# Mutating a minibinder against a Kerstersia glyoxalase

The target is a glyoxalase from Kerstersia.

Target sequence: MNPSIIQSITFGRTAPCLPVRNIQAALAFYSGVLGFQKTFENGDPVGFVVLKKDAAEIHLSQNREHLATRMNALHMFVDDIDALYQLCVSARVRIIKSLSDKDYGQRAFVFADPDGNRIDVGEKR

Starting binder sequence: SLEEGLEEFRESGNAEDLGEAADDFLELADYARENGLSDIEMAKAVAYAYLYNMSDVPPSDAIELALNFLRDLGISEEDIEEVRRFFESQ

Backbone model:
């Protein structure tokens, strides 16, 4: 690949695609707790959905055999990490790492969705 | 470290020593199981980890979060209740 060719190509946003065992349970979490809006669905029965909230976009793909890993599935910035953390505590979301100031300049915590996908979320300081 | 916390736990019998060493609750649970701790021993360690790491959350809320986490790991309701009673008696 010619390096100058890649410099003329603009990349856009990315959207993590999360495997979930049950689309309806995942929607209850991402929409009902985190306020994402479903903007697209595909399949009969539905096996893929697009979720959006503000600048964030996440895709869900049905995979009944999904096994969660110990790896963070994505990192997301929010503008008020303390408020998000308290909402997660109140809603009894599964916290994997508690909220703390990180040495890389963020205040962050890690939670899991119903399928165990680890979500690393932070606010820049 | 989890290694140091496990050593202290084995000397003291106090799951708090292991729980205080952890900042990743899933890693703690896996480490405890890999090292032969019973479900009750692991569950108490996880609950202590929640208390220590979530010090700005009311203790009863931190314990209920820990119990929900443990339930998602497949810990029996009988053991969940035993852990709840243990921390209520503290």

All structures and binding outcomes here are computer predictions, not measurements.

## N68I

Q: The baseline, the best design so far, is the starting binder. What does N68I do in its helix 5?

A: Computed binding goes up sharply. N68 only grazes target R92, whereas isoleucine rests against it, and binder D61 gains a salt bridge to the same arginine. A hydrophobic side chain probably suits the arginine's hydrocarbon stem. This variant becomes the baseline.

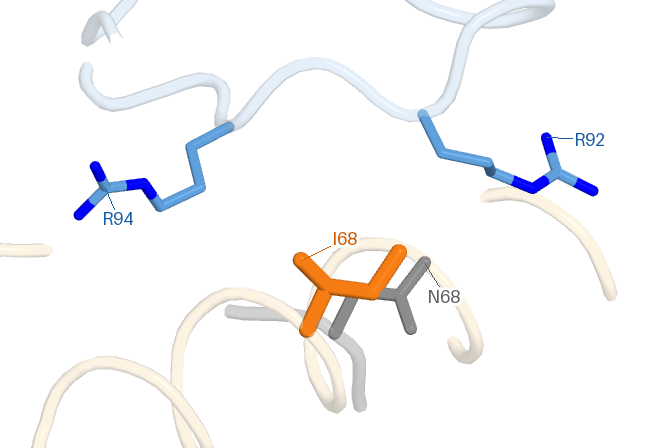
N68I beside target R92 and R94, with the old side chain gray, the new one orange and target residues blue. Each close-up shows one of several predicted models, with close polar atoms joined by dashes; the text counts only contacts that most of the models share.

## F25L

Q: What follows from F25L, in binder helix 3?

A: The variant is expected to be a much weaker binder. F25 lies against target I95 and I96 and forms a backbone hydrogen bond with I96. With leucine, no reliable binding mode emerges, suggesting that this hydrophobic patch needs more than a smaller nonpolar group.

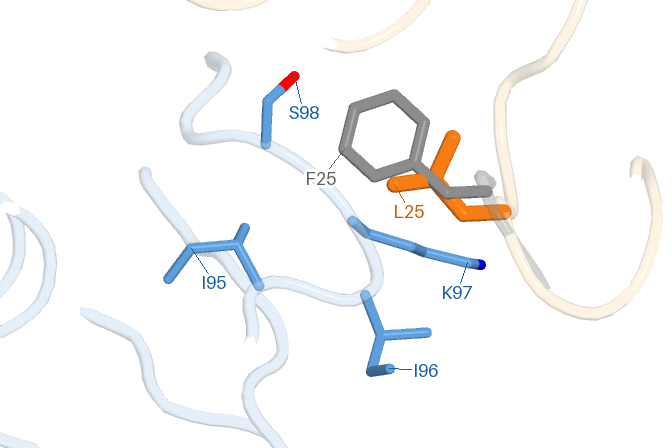
F25L with target I95, I96, K97 and S98.

## E20Y

Q: Does E20Y, in binder helix 2, make a difference?

A: Computed binding is essentially unchanged. Neither glutamate nor tyrosine keeps in contact with the target, and the mutation is not retained.

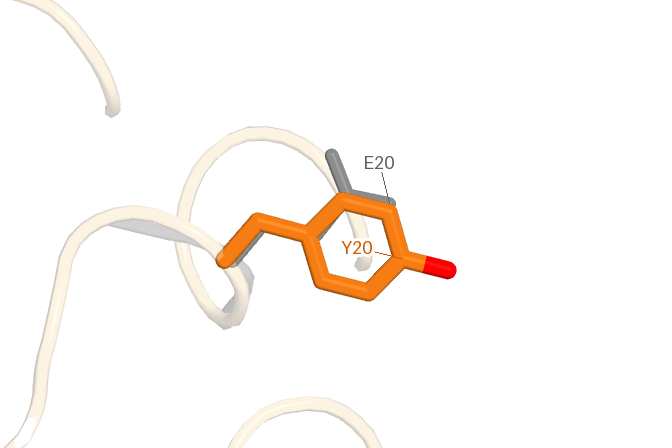
E20Y, with no target residue close enough to draw.

## D79T

Q: How does D79T fare in binder helix 6?

A: Predicted binding stays level. The lost charge has no steady target partner, and threonine finds none, so the baseline stands.

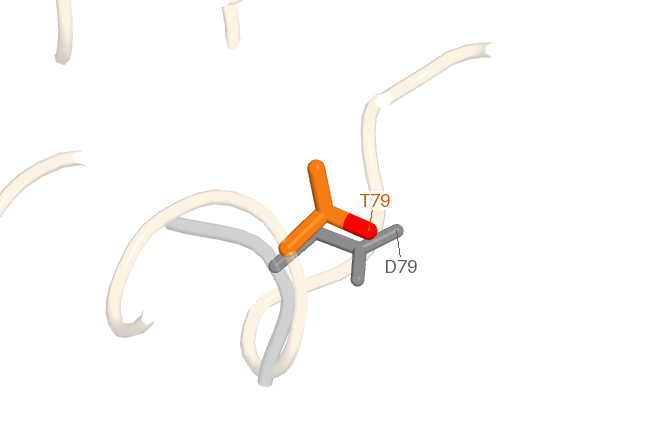
D79T, with no target residue within drawing range.

## L67A

Q: What happens when L67A shortens a side chain in binder helix 5?

A: Computed binding holds steady. Although next to I68, neither leucine nor alanine engages the target here. L67 stays.

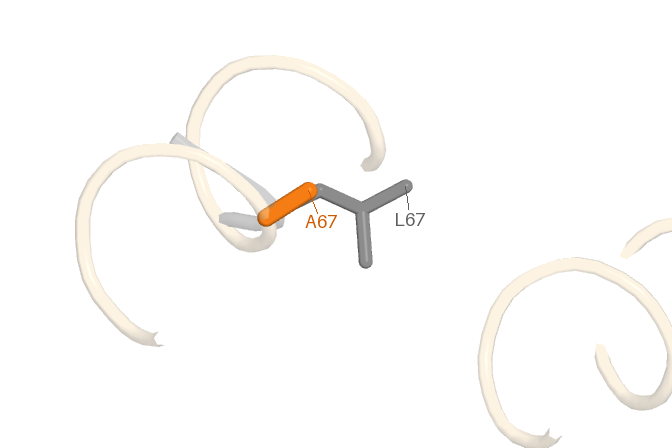
L67A, with no target residue near enough to show.

## D61Y

Q: What does D61Y do in binder helix 5?

A: Computed binding goes down steeply, and the variant is dropped. Tyrosine gives up the salt bridge to target R92, instead touching V89 and R92 and hydrogen bonding to the backbone of V89 and S90.

Elsewhere, binder D23 gains hydrogen bonds to target S98 and binder D24 meets K97, but D24 loses its salt bridge to target R118 and F25 loses its packing against target I96. The new contacts apparently cannot replace the old.

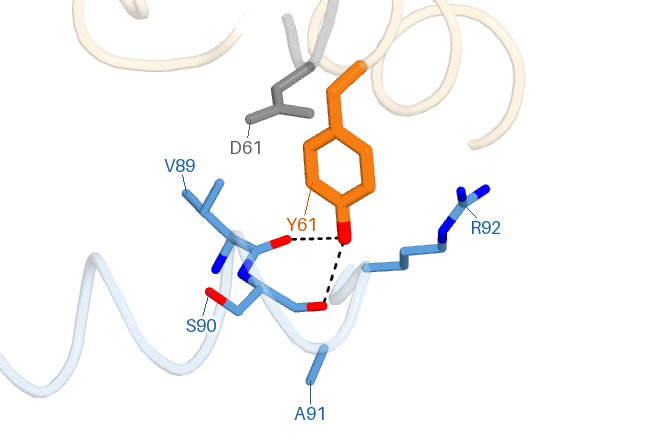
D61Y with target V89, S90, A91 and R92.

## E3R/A15P/S55D/F69L

Q: What is the combined effect of E3R/A15P/S55D/F69L, in binder helix 1, helix 2, a loop and helix 5 respectively?

A: The variant is expected to be a stronger binder, and all four mutations join the baseline. Positions 3, 15 and 55 have no lasting target contact before or after. F69 rests on target I96, which L69 merely brushes.

Meanwhile, binder L26 settles against target I96, I68 against R94, and D24 against K97. The interface may fit together better, but no single mutation can be credited.

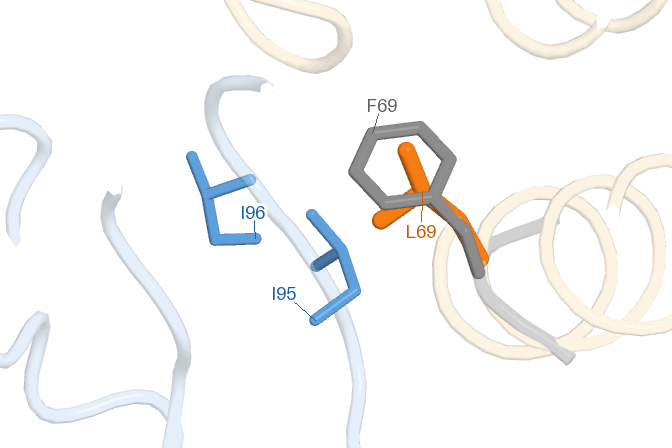
F69L with target I95 and I96.

## D23S/D24E/F25L/D56N

Q: How does D23S/D24E/F25L/D56N fare, changing binder helix 3 at position 25 and loops at the others?

A: Computed binding goes down heavily, leaving no dependable model of the complex. In the baseline, binder D23 and D24 touch target K97, D23 bonds backbone to backbone with S98, and D24 pairs with R118. Binder F25 covers target I95, I96 and S98, while D56 skims Q86.

F25L alone causes a large drop, so it could explain this one without revealing anything about the other mutations. None is kept.

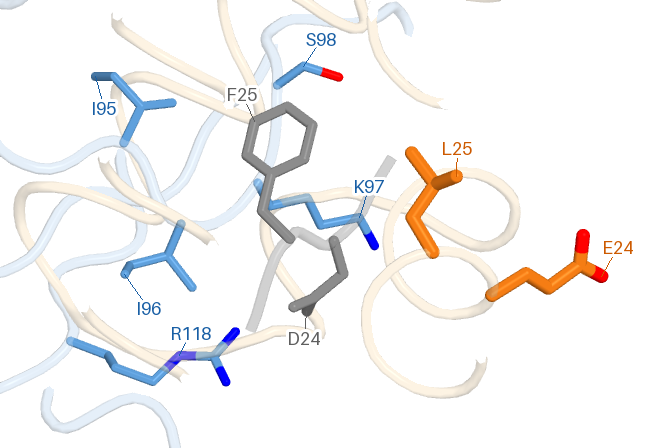
F25L and D24E overlaid on the baseline pose, with target I95, I96, K97, S98 and R118.

## E11Q/Y50L/V57M/L65N

Q: What about E11Q/Y50L/V57M/L65N, in binder helix 1, helix 4, a loop and helix 5 respectively?

A: A much weaker binder is expected, with its placement uncertain, so the baseline remains. E11 has no steady target contact, but Y50 hydrogen bonds to the backbone of target I95, which leucine's side chain cannot do. Binder V57 and L65 lie against target V89, with L65 also meeting R92. Methionine lengthens the former and asparagine makes the latter polar. Their separate effects are unresolved.

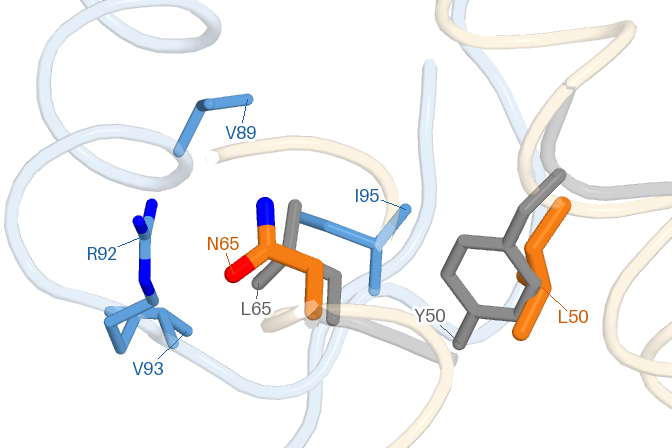
L65N and Y50L overlaid on the baseline pose, with target V89, R92, V93 and I95.

## L65I

Q: What results from L65I, in binder helix 5?

A: Computed binding goes down sharply, and L65 stays. Leucine fits against target V89 and R92, while isoleucine yields no trustworthy pose. Both are hydrophobic and equally large, so shape probably matters: isoleucine branches nearer the backbone, which may disturb the packing or the helix.

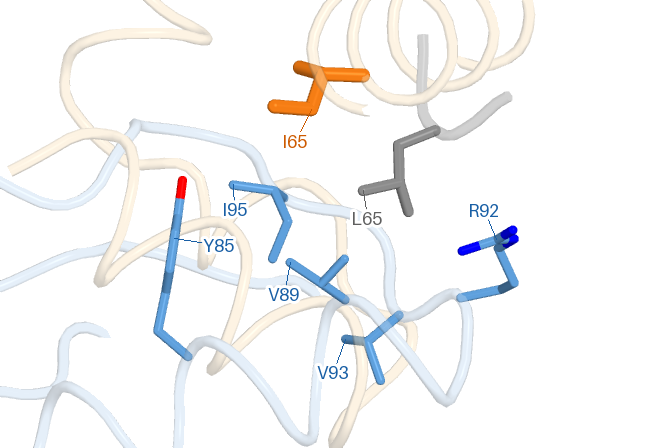
L65I overlaid on the baseline pose, with target Y85, V89, R92, V93 and I95.

## E16K

Q: What does the charge reversal E16K do in binder helix 2?

A: Computed binding goes up, and E16K enters the baseline. Neither side chain touches the target consistently, so the contacts do not explain the gain.

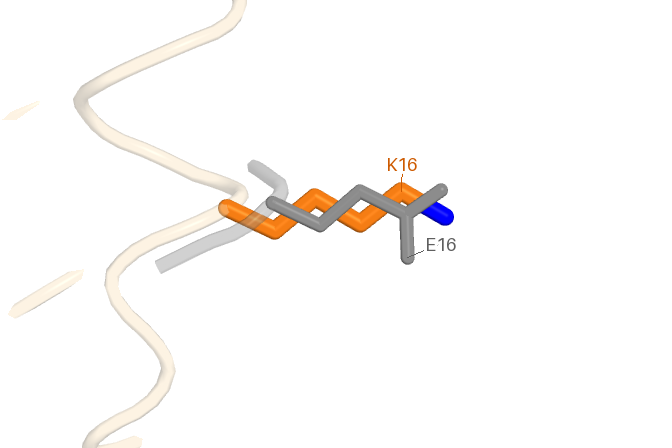
E16K, with no target residue close enough to draw.

## L26V

Q: How does L26V fare in binder helix 3?

A: It is expected to be a weaker binder and is set aside. Valine still touches target R70 and I96, as leucine does, but the shorter side chain may fill the space between them less well.

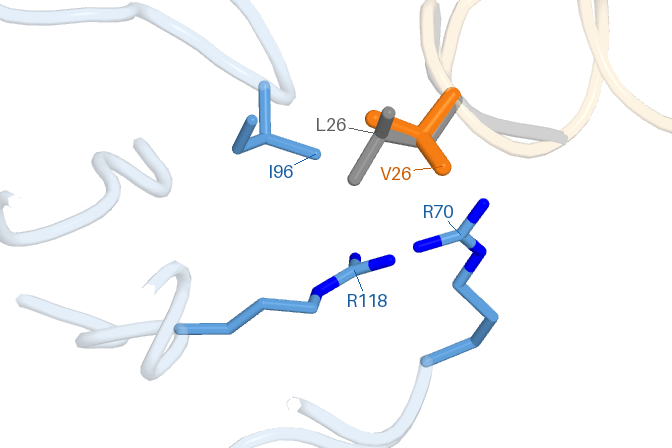
L26V with target R70, I96 and R118.

## D23F

Q: What happens with D23F, in the binder loop before helix 3?

A: Computed binding goes down greatly, and no convincing complex is found. In this baseline D23 only lightly touches target I96, K97 and S98, which hardly explains the loss. A bulky ring may crowd or reshape the loop. D23 stays.

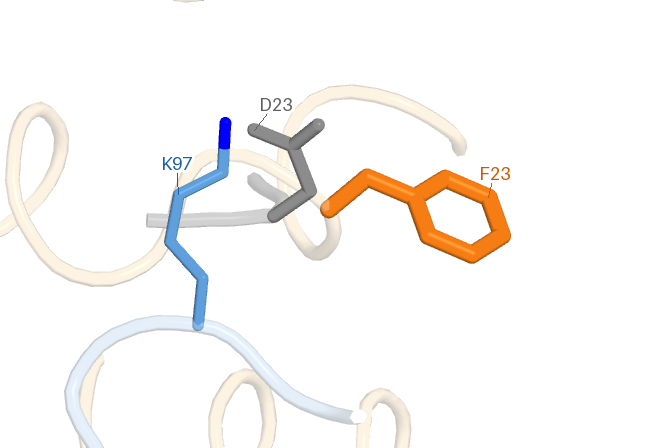
D23F overlaid on the baseline pose, with target K97.

## D61G

Q: What does D61G do by removing a side chain from binder helix 5?

A: This variant is expected to be a far weaker binder and is discarded. The salt bridge to target R92 disappears, glycine makes no steady contact, and binder L65 loses its hold on target V89. Together with D61Y, this suggests that the negative charge helps anchor the helix.

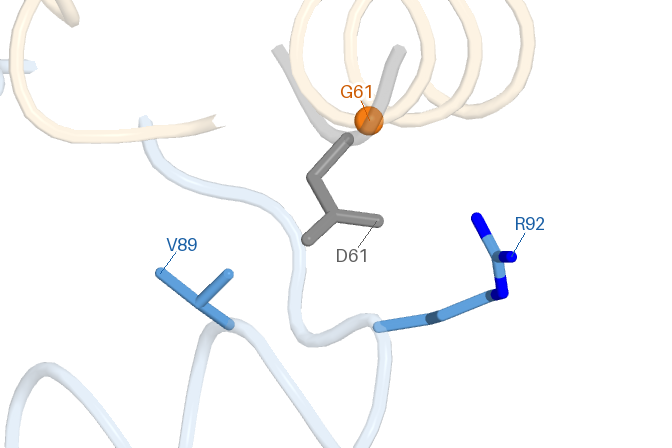
D61G with target V89 and R92.

## D24E

Q: What is the effect of the binder loop mutation D24E alone?

A: Computed binding goes down steeply, with no well-defined pose, so D24 remains. Aspartate lies against target K97 and forms a salt bridge with R118. Glutamate keeps the charge but adds a carbon, suggesting that reach or loop geometry matters too.

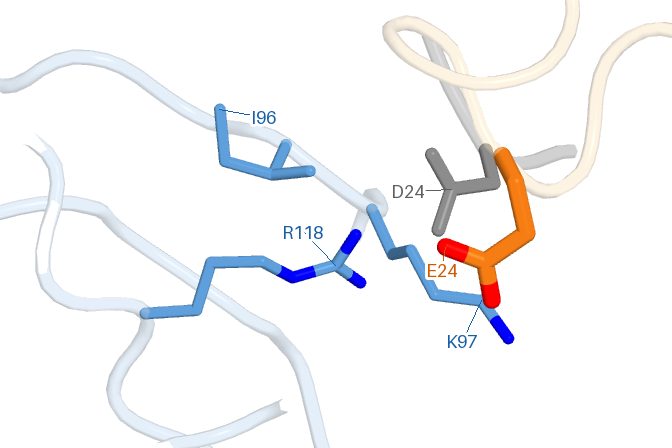
D24E overlaid on the baseline pose, with target I96, K97 and R118.

## L26Q

Q: How does the polar mutation L26Q fare in binder helix 3?

A: Computed binding goes down, and the baseline is unchanged. Glutamine keeps leucine's contact with target I96 and adds a hydrogen bond to R118, but loses the packing against R70. As with valine, the likely shortfall is a poorer nonpolar fit.

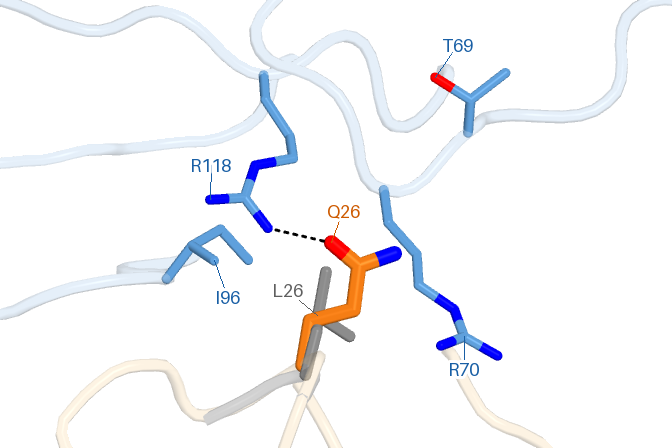
L26Q with target T69, R70, I96 and R118.

## F25W

Q: What does a larger ring, F25W, do in binder helix 3?

A: A much weaker binder is expected, and F25 stays. Phenylalanine's contacts with target I95 and I96 give way to an unresolved pose. Since leucine also fares poorly, the site seems to select for a particular size and shape.

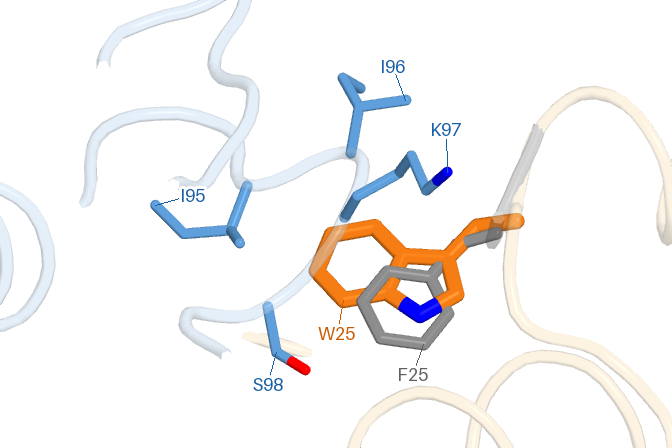
F25W overlaid on the baseline pose, with target I95, I96, K97 and S98.

## F25E

Q: And what does an acid, F25E, do there?

A: Computed binding goes down drastically, again without a credible pose, and the mutation is dropped. Glutamate lacks the ring that covers target I95 and I96, and its charge probably suits those hydrophobic residues poorly.

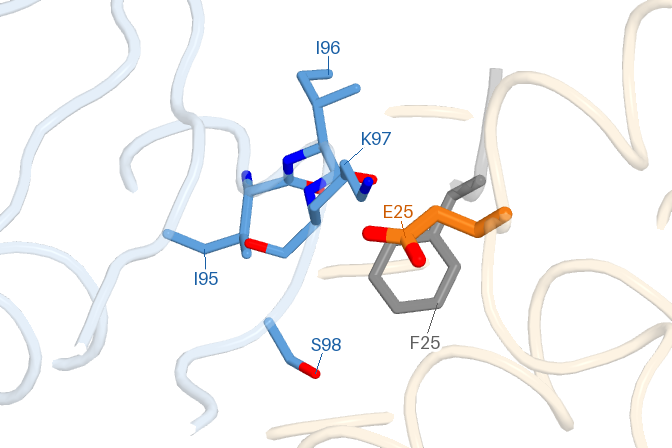
F25E overlaid on the baseline pose, with target I95, I96, K97 and S98.

## L26W/D56E/D61I/D72E

Q: What comes of L26W/D56E/D61I/D72E, spanning binder helix 3, a loop and helix 5?

A: The variant is expected to be a far weaker binder, cannot be placed reliably, and is not kept. Tryptophan enlarges L26, which meets target R70 and I96. Glutamates lengthen D56, which grazes target Y85, and D72, which forms a salt bridge with target R94. D61I removes the charge paired with target R92, a plausible cause given D61Y and D61G, though it is not isolated.

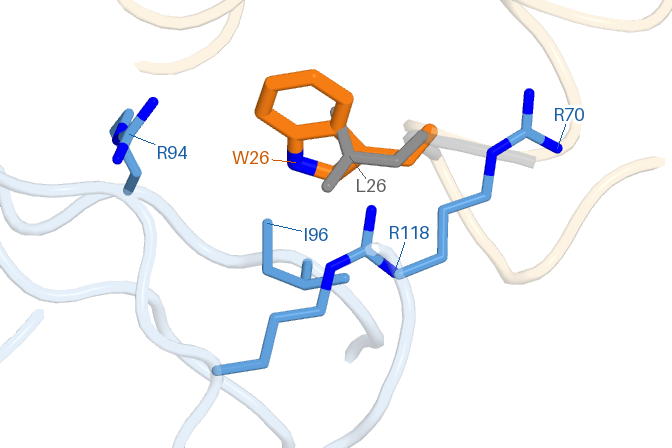
L26W with target R70, R94, I96 and R118.

## The final design

The best design overall carries E3R/A15P/E16K/S55D/N68I/F69L. It is expected to be a much stronger binder than the start, and its interface is predicted with confidence.

Final binder sequence: SLREGLEEFRESGNPKDLGEAADDFLELADYARENGLSDIEMAKAVAYAYLYNMDDVPPSDAIELALILLRDLGISEEDIEEVRRFFESQ

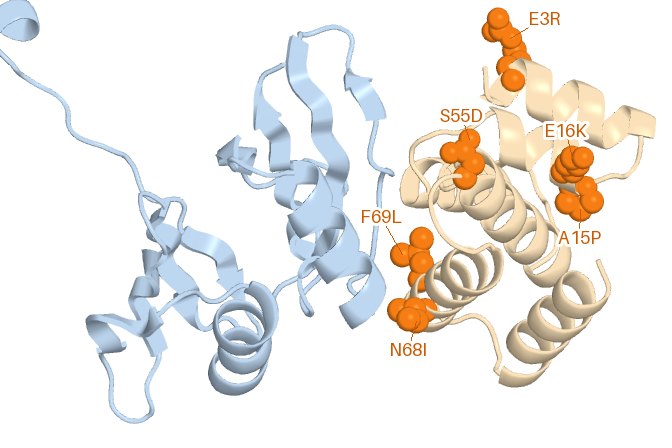
The final complex, with the target pale blue, the binder pale orange and side chains that differ from the start as orange spheres.

## What this target wants from a binder

The predictions favor closely fitted hydrophobic side chains along the target's loop from R92 to S98 and its helical V89. On the binder, that means phenylalanine at 25 against target I95 and I96, leucine at 26 against R70 and I96, leucine at 65 against V89 and R92, and isoleucine at 68 against R92 and R94.

They also favor aspartates facing the target's arginines, with binder D24 paired to R118 and D61 to R92. The final model adds salt bridges from binder D30 to target R70 and D72 to R94, hydrogen bonds from Y50 to the target I95 backbone and from the N53 backbone to S98, and V57 against V89. None of those binder positions is tested alone.

The predictions argue against removing the charge at binder position 61, placing a bulky ring at 23, or making 26 shorter or polar. Even the mild-looking D24E, F25L, F25W and L65I sharply lower computed binding, so at these positions the target appears to need the shape as well as the chemistry.